# Substitutions in a nanobody against a bacterial Aha1-like protein

The target is an Activator of Hsp90 ATPase homologue 1/2-like C-terminal domain-containing protein from Bacillales, and the binder is a 124-residue nanobody.

Target sequence: MNDKTPVLTKEIFIECSPKTLFSFFIHPDKMVRWIGQQVLLEPRIGGKYRIDINGENIALGEYKEITPYEKVVLTWGWEGLEIMPPGSSTVEFLLTPQESGTLLTLNHFDIPSEKMTSNDQGWTHYMTRLQRLAEGQNIEPDPWGTGKK

Starting nanobody: QVQLVESGGGLVQAGGSLRLSCAASGFTAKLVAMAWFRRAPGKEREFVAAINLYTGRTFYTDSVKGRFTISRDHAKNTVSLQMNSLRPEDTAVYYCAAARLITNPASPSSYDYWGQGTRVTVSA

Backbone model:
Amino acid sequence: MNDKTPVLTKEIFIECSPKTLFSFFIHPDKMVRWIGQQVLLEPRIGGKYRIDINGENIALGEYKEITPYEKVVLTWGWEGLEIMPPGSSTVEFLLTPQESGTLLTLNHFDIPSEKMTSNDQGWTHYMTRLQRLAEGQNIEPDPWGTGKK
Amino acid sequence: QVQLVESGGGLVQAGGSLRLSCAASGFTAKLVAMAWFRRAPGKEREFVAAINLYTGRTFYTDSVKGRFTISRDHAKNTVSLQMNSLRPEDTAVYYCAAARLITNPASPSSYDYWGQGTRVTVSA
């Protein structure tokens, strides 16, 4: 009865190979193009990551699983946010090959109900940016970012 | 852009069957789900059924489970709704919907494209 939707699932089709799409989760120079303004990655099991979204919201966690071209699993939380601290949730990206591209499935487990709407909206925003970028489109600076000077 | 065209509506006696079809055209390569919603006179649009176009997974509202079947054709650009054991309360305009990103298949806000609807009338 507590949480109505304990797992957040999102699916989007991306016209690029699984190998190309996978690189956007493990190379910092590629990840920073779709999410965040600064990104530090140690892309190995147990490696840490840090995604500075906009100077105020910092996502932190570690890689739990890396299966080349198929799956990336991260622990996920927000620096300084008591209700959803680093390590408190788990994000799973599944890359399923299709004839002309890749079906990307996000599963985000253990989101507190108070944070479901904001994480839902955030993932819609960033997954849409990832789709456009991975398909070779130029994308504008993130309108949710604060910009740097 | 994506255009959705429904067909197969009509008048049928209670207990009868109808098969609705929805064809998607235009930039359909990125559609991940298609669904049927319905609106009875004086009511809000309600979810009926949805299908994921890549996995084939289906979703149904409780009142139609066991009576309605959503399916996709070889070309995933067409979905059908087989409606059996029809009841007068199934009378509605049935709308096809499609989405490029899907979170909640039962929510109308998940769907980017909508058809014009096809009327189903089930006589008592």

The site centers on a target strand running from Thr9 to Phe13, with helical residues alongside it. From the nanobody's CDR1, Lys30 forms a salt bridge with target Glu135, and Val32 rests against Ile12 and Phe13. In CDR2, Asn52 hydrogen-bonds to target Glu11, and Tyr54 also meets Phe13. CDR3 residues 101 to 103 lie along the strand.

All structures and changes in binding described here are predictions, not laboratory measurements. Residues are numbered sequentially along each chain, without an antibody numbering scheme. Each trial is compared with the parent, meaning the best design so far.

## Trial 1: L101R

Leu101 in CDR3 sits against target Ile12. With arginine in its place, computed binding goes down sharply, and the starting design remains the parent. The variant has no reliable bound structure to inspect, but a long, charged side chain probably suits this nonpolar contact poorly.

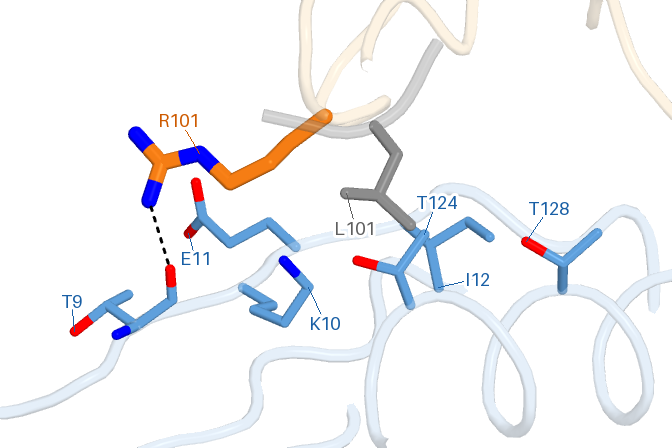
L101R, with the old side chain in gray, the new one in orange, and target residues including Lys10, Ile12 and Thr124 in blue. Throughout, dashed lines are the polar contacts of just the one model drawn; the discussion ignores those that don't recur across predictions.

## Trial 2: A29V/T103P

Ala29 in CDR1 only grazes target Phe13 and Glu15, while Thr103 in CDR3 leans on target Lys10 and hydrogen-bonds to it. The pair is computed to be highly unfavorable and is dropped. No dependable pose emerges. Proline removes a hydroxyl and constrains the backbone beside the target strand, which could explain the loss, although the valine may contribute.

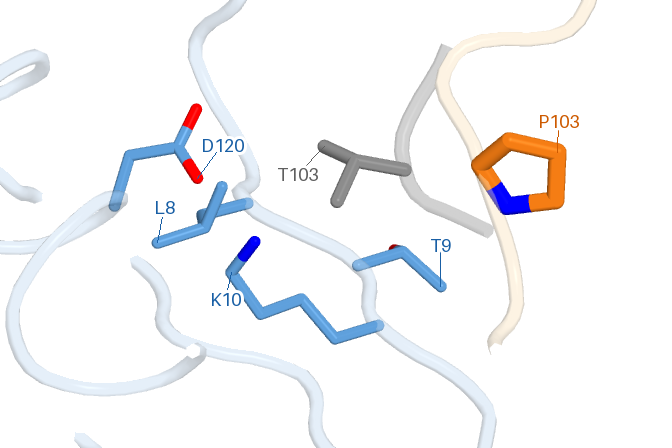
T103P laid onto the parent's pose, near target Leu8, Thr9, Lys10 and Asp120.

## Trial 3: A29H/S109E

Histidine replaces the binder's Ala29, at the fringe of target Phe13 and Glu15, and glutamate replaces Ser109, a CDR3 residue with no lasting target contact. Predicted affinity increases, and this variant becomes the parent.

His29 hydrogen-bonds to target Glu15, something alanine's methyl group cannot do, while Glu109 still has no steady partner on the target. The new bond is a plausible cause, but the two substitutions are not tested separately.

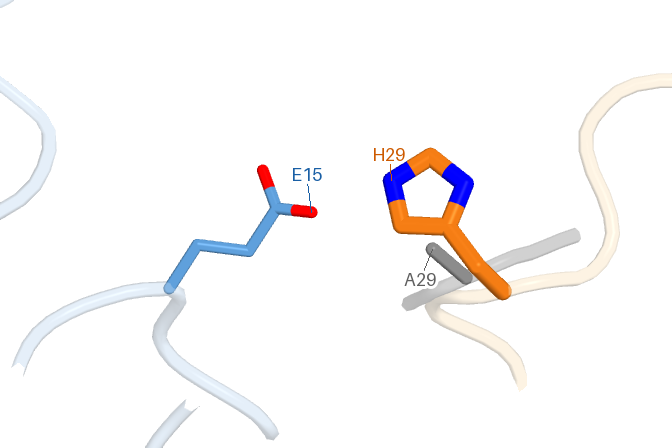
A29H beside target Glu15.

## Trial 4: Y54E/L101T

The binder's Tyr54 lies against target Phe13, Gln98 and Leu103, and its Leu101 against Ile12. The double variant is predicted to bind far more weakly, so the parent stays. It cannot be placed on the target with confidence. Both substitutions exchange hydrophobic surface for a smaller, more polar group, and either might undermine the packing.

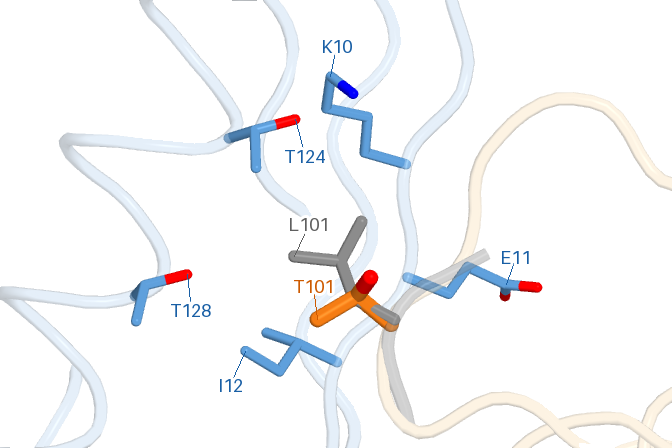
L101T overlaid on the parent's pose, with target Lys10, Glu11, Ile12, Thr124 and Thr128.

## Trial 5: K30R/I102L

Lys30 in CDR1 touches target Glu15 and pairs with Glu135, while Ile102 in CDR3 makes a backbone-to-backbone hydrogen bond with target Glu11. Computed binding is essentially unchanged, and the parent is kept.

Arg30 preserves the salt bridge, though not the packing against Glu15, and Leu102 preserves the backbone bond. Elsewhere, binder Leu101 gains contact with target Lys10 as Val32 loses contact with Ile12. These conservative substitutions seem to leave the main interactions intact.

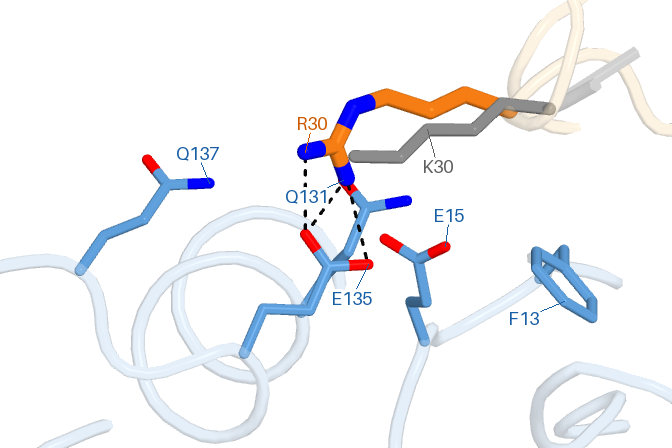
K30R among target Phe13, Glu15, Gln131, Glu135 and Gln137.

## Trial 6: L101R

Arginine replaces the binder's Leu101, which contacts target Ile12, this time in a parent carrying A29H/S109E. Predicted affinity decreases steeply, and the substitution is discarded. There is no trustworthy pose, and whatever the parent has gained evidently cannot offset arginine here.

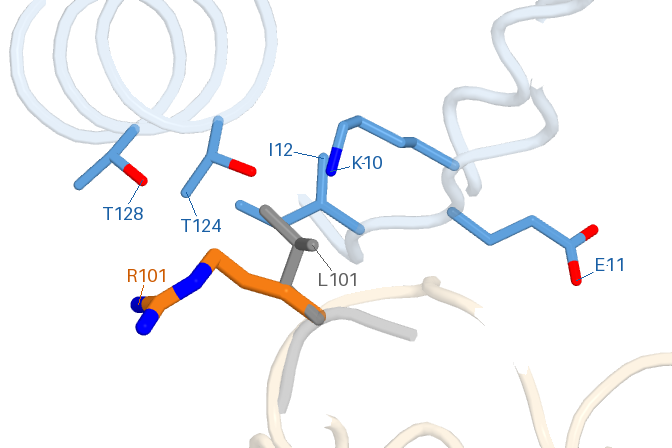
L101R placed on the parent's pose, near target Lys10, Glu11, Ile12, Thr124 and Thr128.

## Trial 7: Y54Q

Tyr54 in CDR2, which meets target Phe13, Gln98 and Leu103, becomes glutamine. Computed binding goes down by a wide margin, leaving the parent in place.

The bound arrangement is uncertain, but this trial does isolate position 54. Glutamine is neutral, so a large loss needs no added charge. The likely problem is the missing aromatic ring, whose broad face suits the target's phenylalanine and leucine.

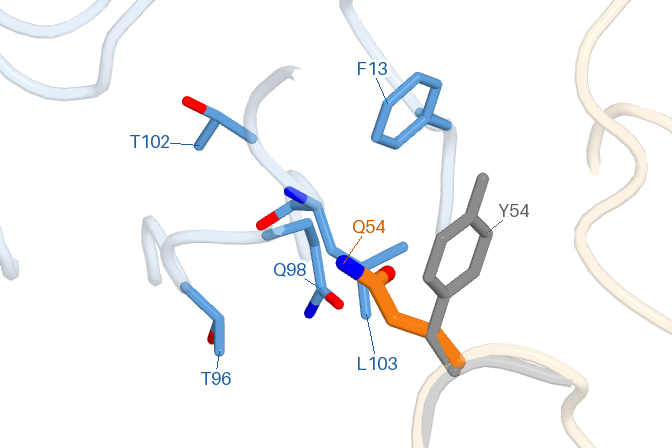
Y54Q laid onto the parent's pose, with target residues including Phe13, Gln98 and Leu103.

## Trial 8: P105Y

Pro105 in CDR3 makes no sustained contact with the target. With tyrosine there, the nanobody is predicted to bind more tightly, and P105Y joins the parent.

Tyr105 hydrogen-bonds to target Glu11, and binder Leu101 picks up contact with Lys10. Tyrosine's length probably lets its hydroxyl reach a partner unavailable to proline. Removing proline may also let the loop settle differently.

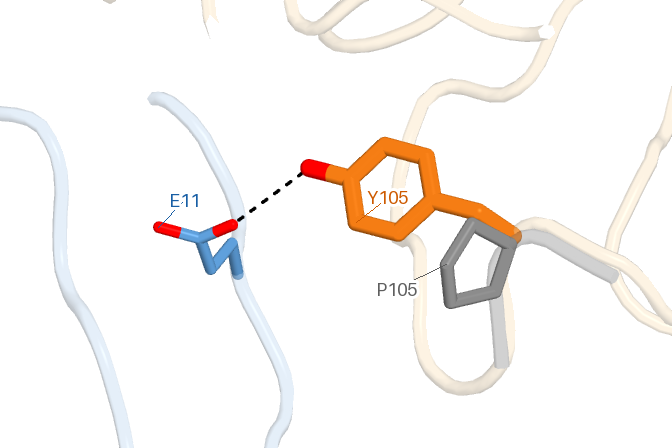
P105Y beside target Glu11.

## Trial 9: L101D/Y105W

In the new parent, Leu101 contacts target Lys10, Ile12 and Thr124, and Tyr105 bonds to Glu11. Changing them to aspartate and tryptophan is computed to be strongly unfavorable, and neither is kept.

No convincing complex is predicted. Aspartate would be costly to pull out of water beside Ile12, and tryptophan lacks tyrosine's hydroxyl, so both could play a part.

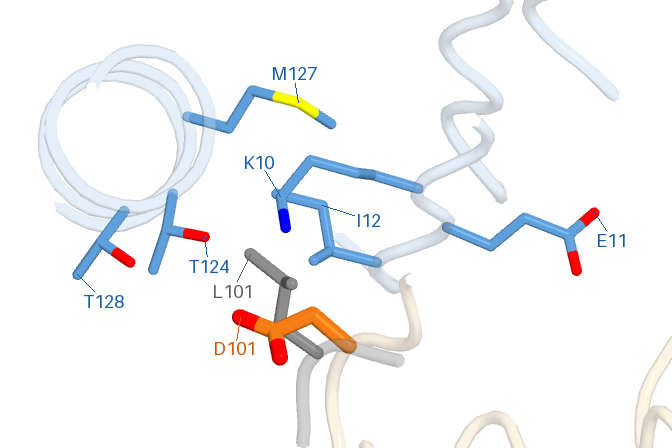
L101D with target Lys10, Glu11, Ile12, Thr124, Met127 and Thr128.

## Trial 10: Y105F

The binder's Tyr105, hydrogen-bonded to target Glu11, becomes phenylalanine, the same ring without the hydroxyl. Predicted affinity decreases, so tyrosine stays.

Phe105 only brushes Glu11, and a contact gained between binder Val32 and target Phe13 does not make up the difference. This comparison suggests that the hydroxyl and its hydrogen bond matter beyond the ring's bulk.

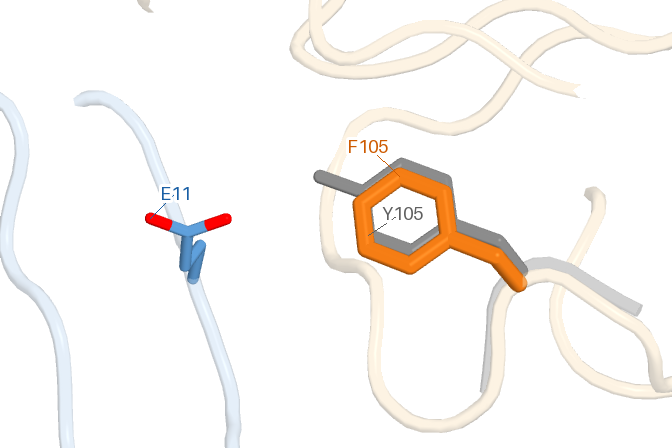
Y105F next to target Glu11.

## Trial 11: R100E/Y105G

Arg100 in CDR3 makes only glancing contact with target Glu11, Ile12 and Phe13, while Tyr105 bonds to Glu11. With glutamate and glycine at these positions, computed binding goes down, and the parent is unchanged.

Glu100 remains just as peripheral, and Gly105 has no steady hold on the target. Binder Asn104 gains hydrogen bonds to the backbone of target Val7 and Thr9, and Val32 meets Phe13. Losing the tyrosine's bond may outweigh these gains, though the effect of the charge reversal cannot be separated out.

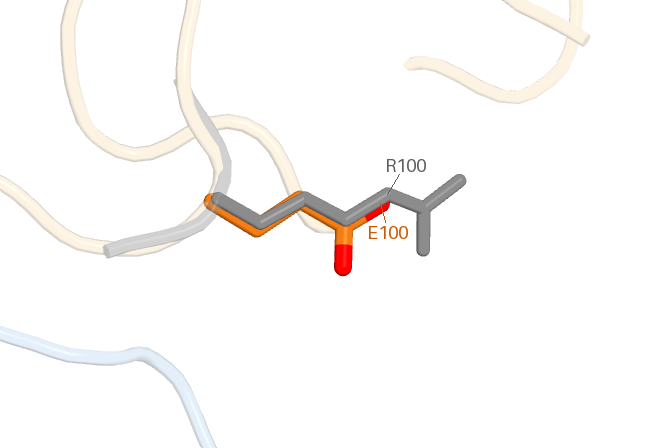
R100E, with no target residue close enough to be drawn.

## Trial 12: L101R

Arginine now enters the parent containing Tyr105, where Leu101 lies against target Lys10, Ile12 and Thr124. This variant is predicted to bind much more weakly and is set aside. Its position on the target is unresolved, and the added bond to Glu11 apparently cannot compensate for losing the leucine.

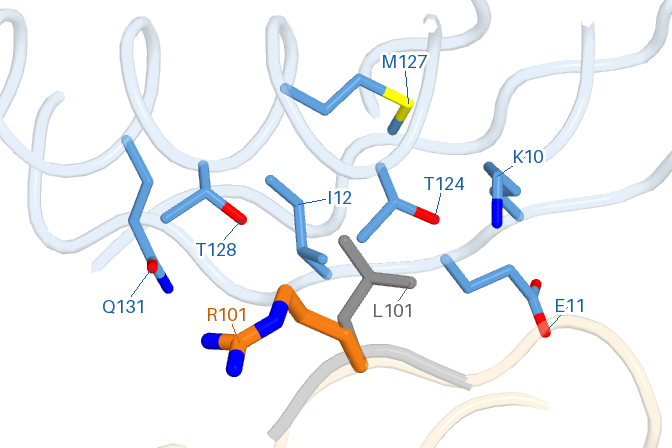
L101R among target residues including Lys10, Ile12, Thr124, Met127 and Gln131.

## Trial 13: L101R/Y105I

These substitutions alter both the binder leucine that touches target Lys10, Ile12 and Thr124 and the tyrosine that bonds to Glu11. Predicted affinity decreases greatly, and the parent stands. No reliable pose is available. Because L101R alone causes a large loss, the result says little about isoleucine at 105.

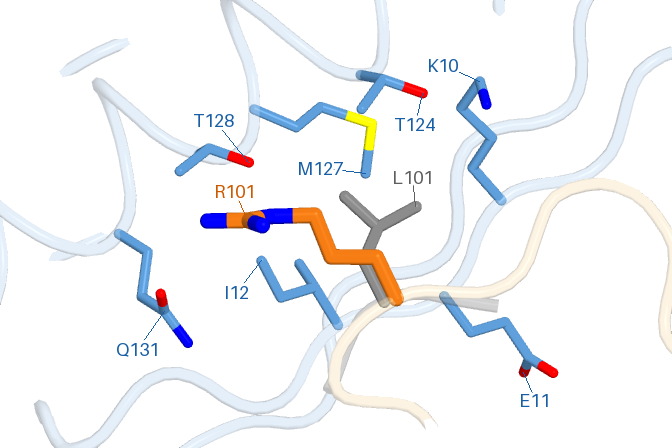
L101R overlaid on the parent's pose, with target residues including Lys10, Ile12, Thr124 and Thr128.

## Trial 14: L101I/T103S

The binder's Leu101, against target Lys10, Ile12 and Thr124, becomes its isomer isoleucine. Thr103, which packs against and hydrogen-bonds to target Lys10, becomes serine. Computed binding goes up, and both substitutions are carried forward.

Ile101 keeps leucine's partners and adds target Met127 and Thr128, spanning strand and helix. Ser103 only skims target Thr9, Lys10 and Asp120. Binder Arg100 now rests on target Thr128 and hydrogen-bonds to Gln131, and Lys30 meets Phe13. In exchange, binder Lys30 loses its salt bridge to Glu135, and Asn52 its bond to Glu11.

Different branching at 101 and a smaller residue at 103 may let CDR3 fit the helix better, but neither substitution can be credited alone.

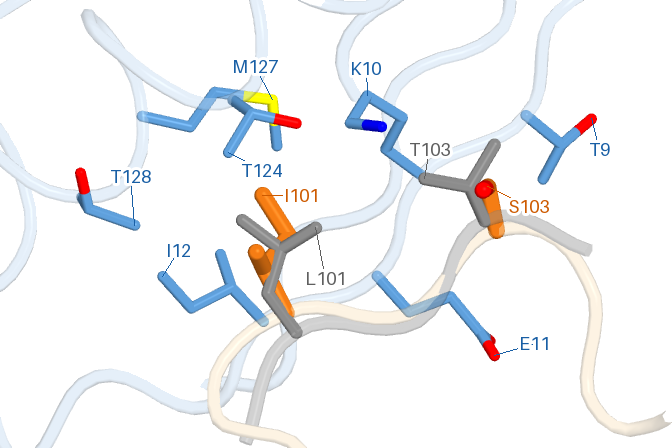
L101I/T103S with target Thr9 through Ile12, Thr124, Met127 and Thr128.

## Trial 15: I101R

Ile101 in CDR3 contacts target Lys10, Ile12, Thr124, Met127 and Thr128. Replacing it with arginine is computed to be very unfavorable, so isoleucine is retained. The variant has no well-defined pose. As with the leucine parents, a bulky charged group probably fits poorly between strand and helix.

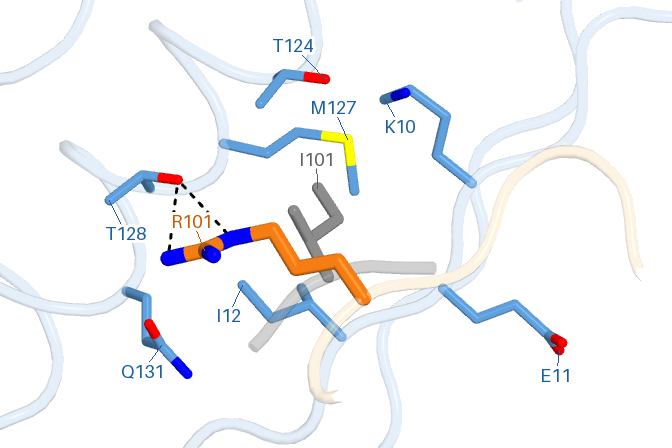
I101R among target residues including Lys10, Ile12, Thr124, Met127 and Thr128.

## The best design: A29H/L101I/T103S/P105Y/S109E

The variant from trial 14 ranks highest. It is predicted to bind far more tightly than the start, and its interface is modelled with confidence.

Final nanobody: QVQLVESGGGLVQAGGSLRLSCAASGFTHKLVAMAWFRRAPGKEREFVAAINLYTGRTFYTDSVKGRFTISRDHAKNTVSLQMNSLRPEDTAVYYCAAARIISNYASPESYDYWGQGTRVTVSA

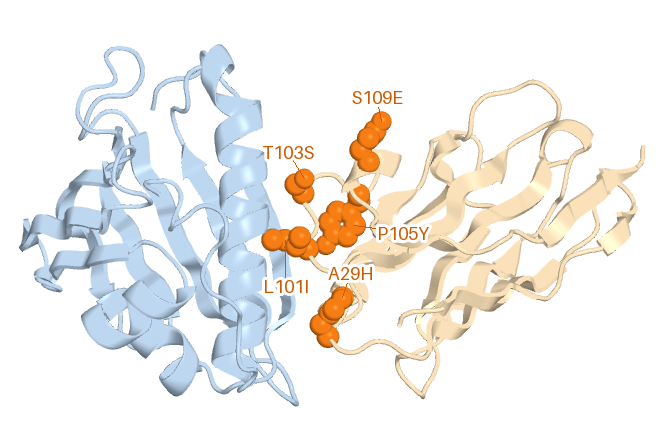
The whole final complex, with the target in pale blue, the binder in pale orange, and side chains that differ from the start as orange spheres.

## What this target wants from a binder

The predictions favor a branched hydrophobic side chain at binder position 101, between target Ile12 and the helix bearing Thr124, Met127 and Thr128. Isoleucine, together with serine at 103, does best among the variants tried. Position 102 holds target Glu11 through its backbone and appears to accept isoleucine or leucine.

Two binder tyrosines are favored, apparently for different reasons. Tyr54 lays a ring against target Phe13 and Gln98, whereas Tyr105 offers a hydroxyl to Glu11.

Around them in the final model, binder Val32 contacts target Glu11 and Ile12, and Arg100 hydrogen-bonds to Thr128 and Gln131 despite the like charge of nearby target Arg132. Binder Lys30 forms a salt bridge with target Glu15, and arginine at 30 seems tolerated in an earlier parent. His29 and Glu109 are supported only as a pair.

The predictions argue most consistently against arginine at 101, and also against glutamine at 54 and loss of the hydroxyl at 105. Aspartate or threonine at 101, glutamate at 54 and proline at 103 also look risky, although each is seen only alongside another substitution.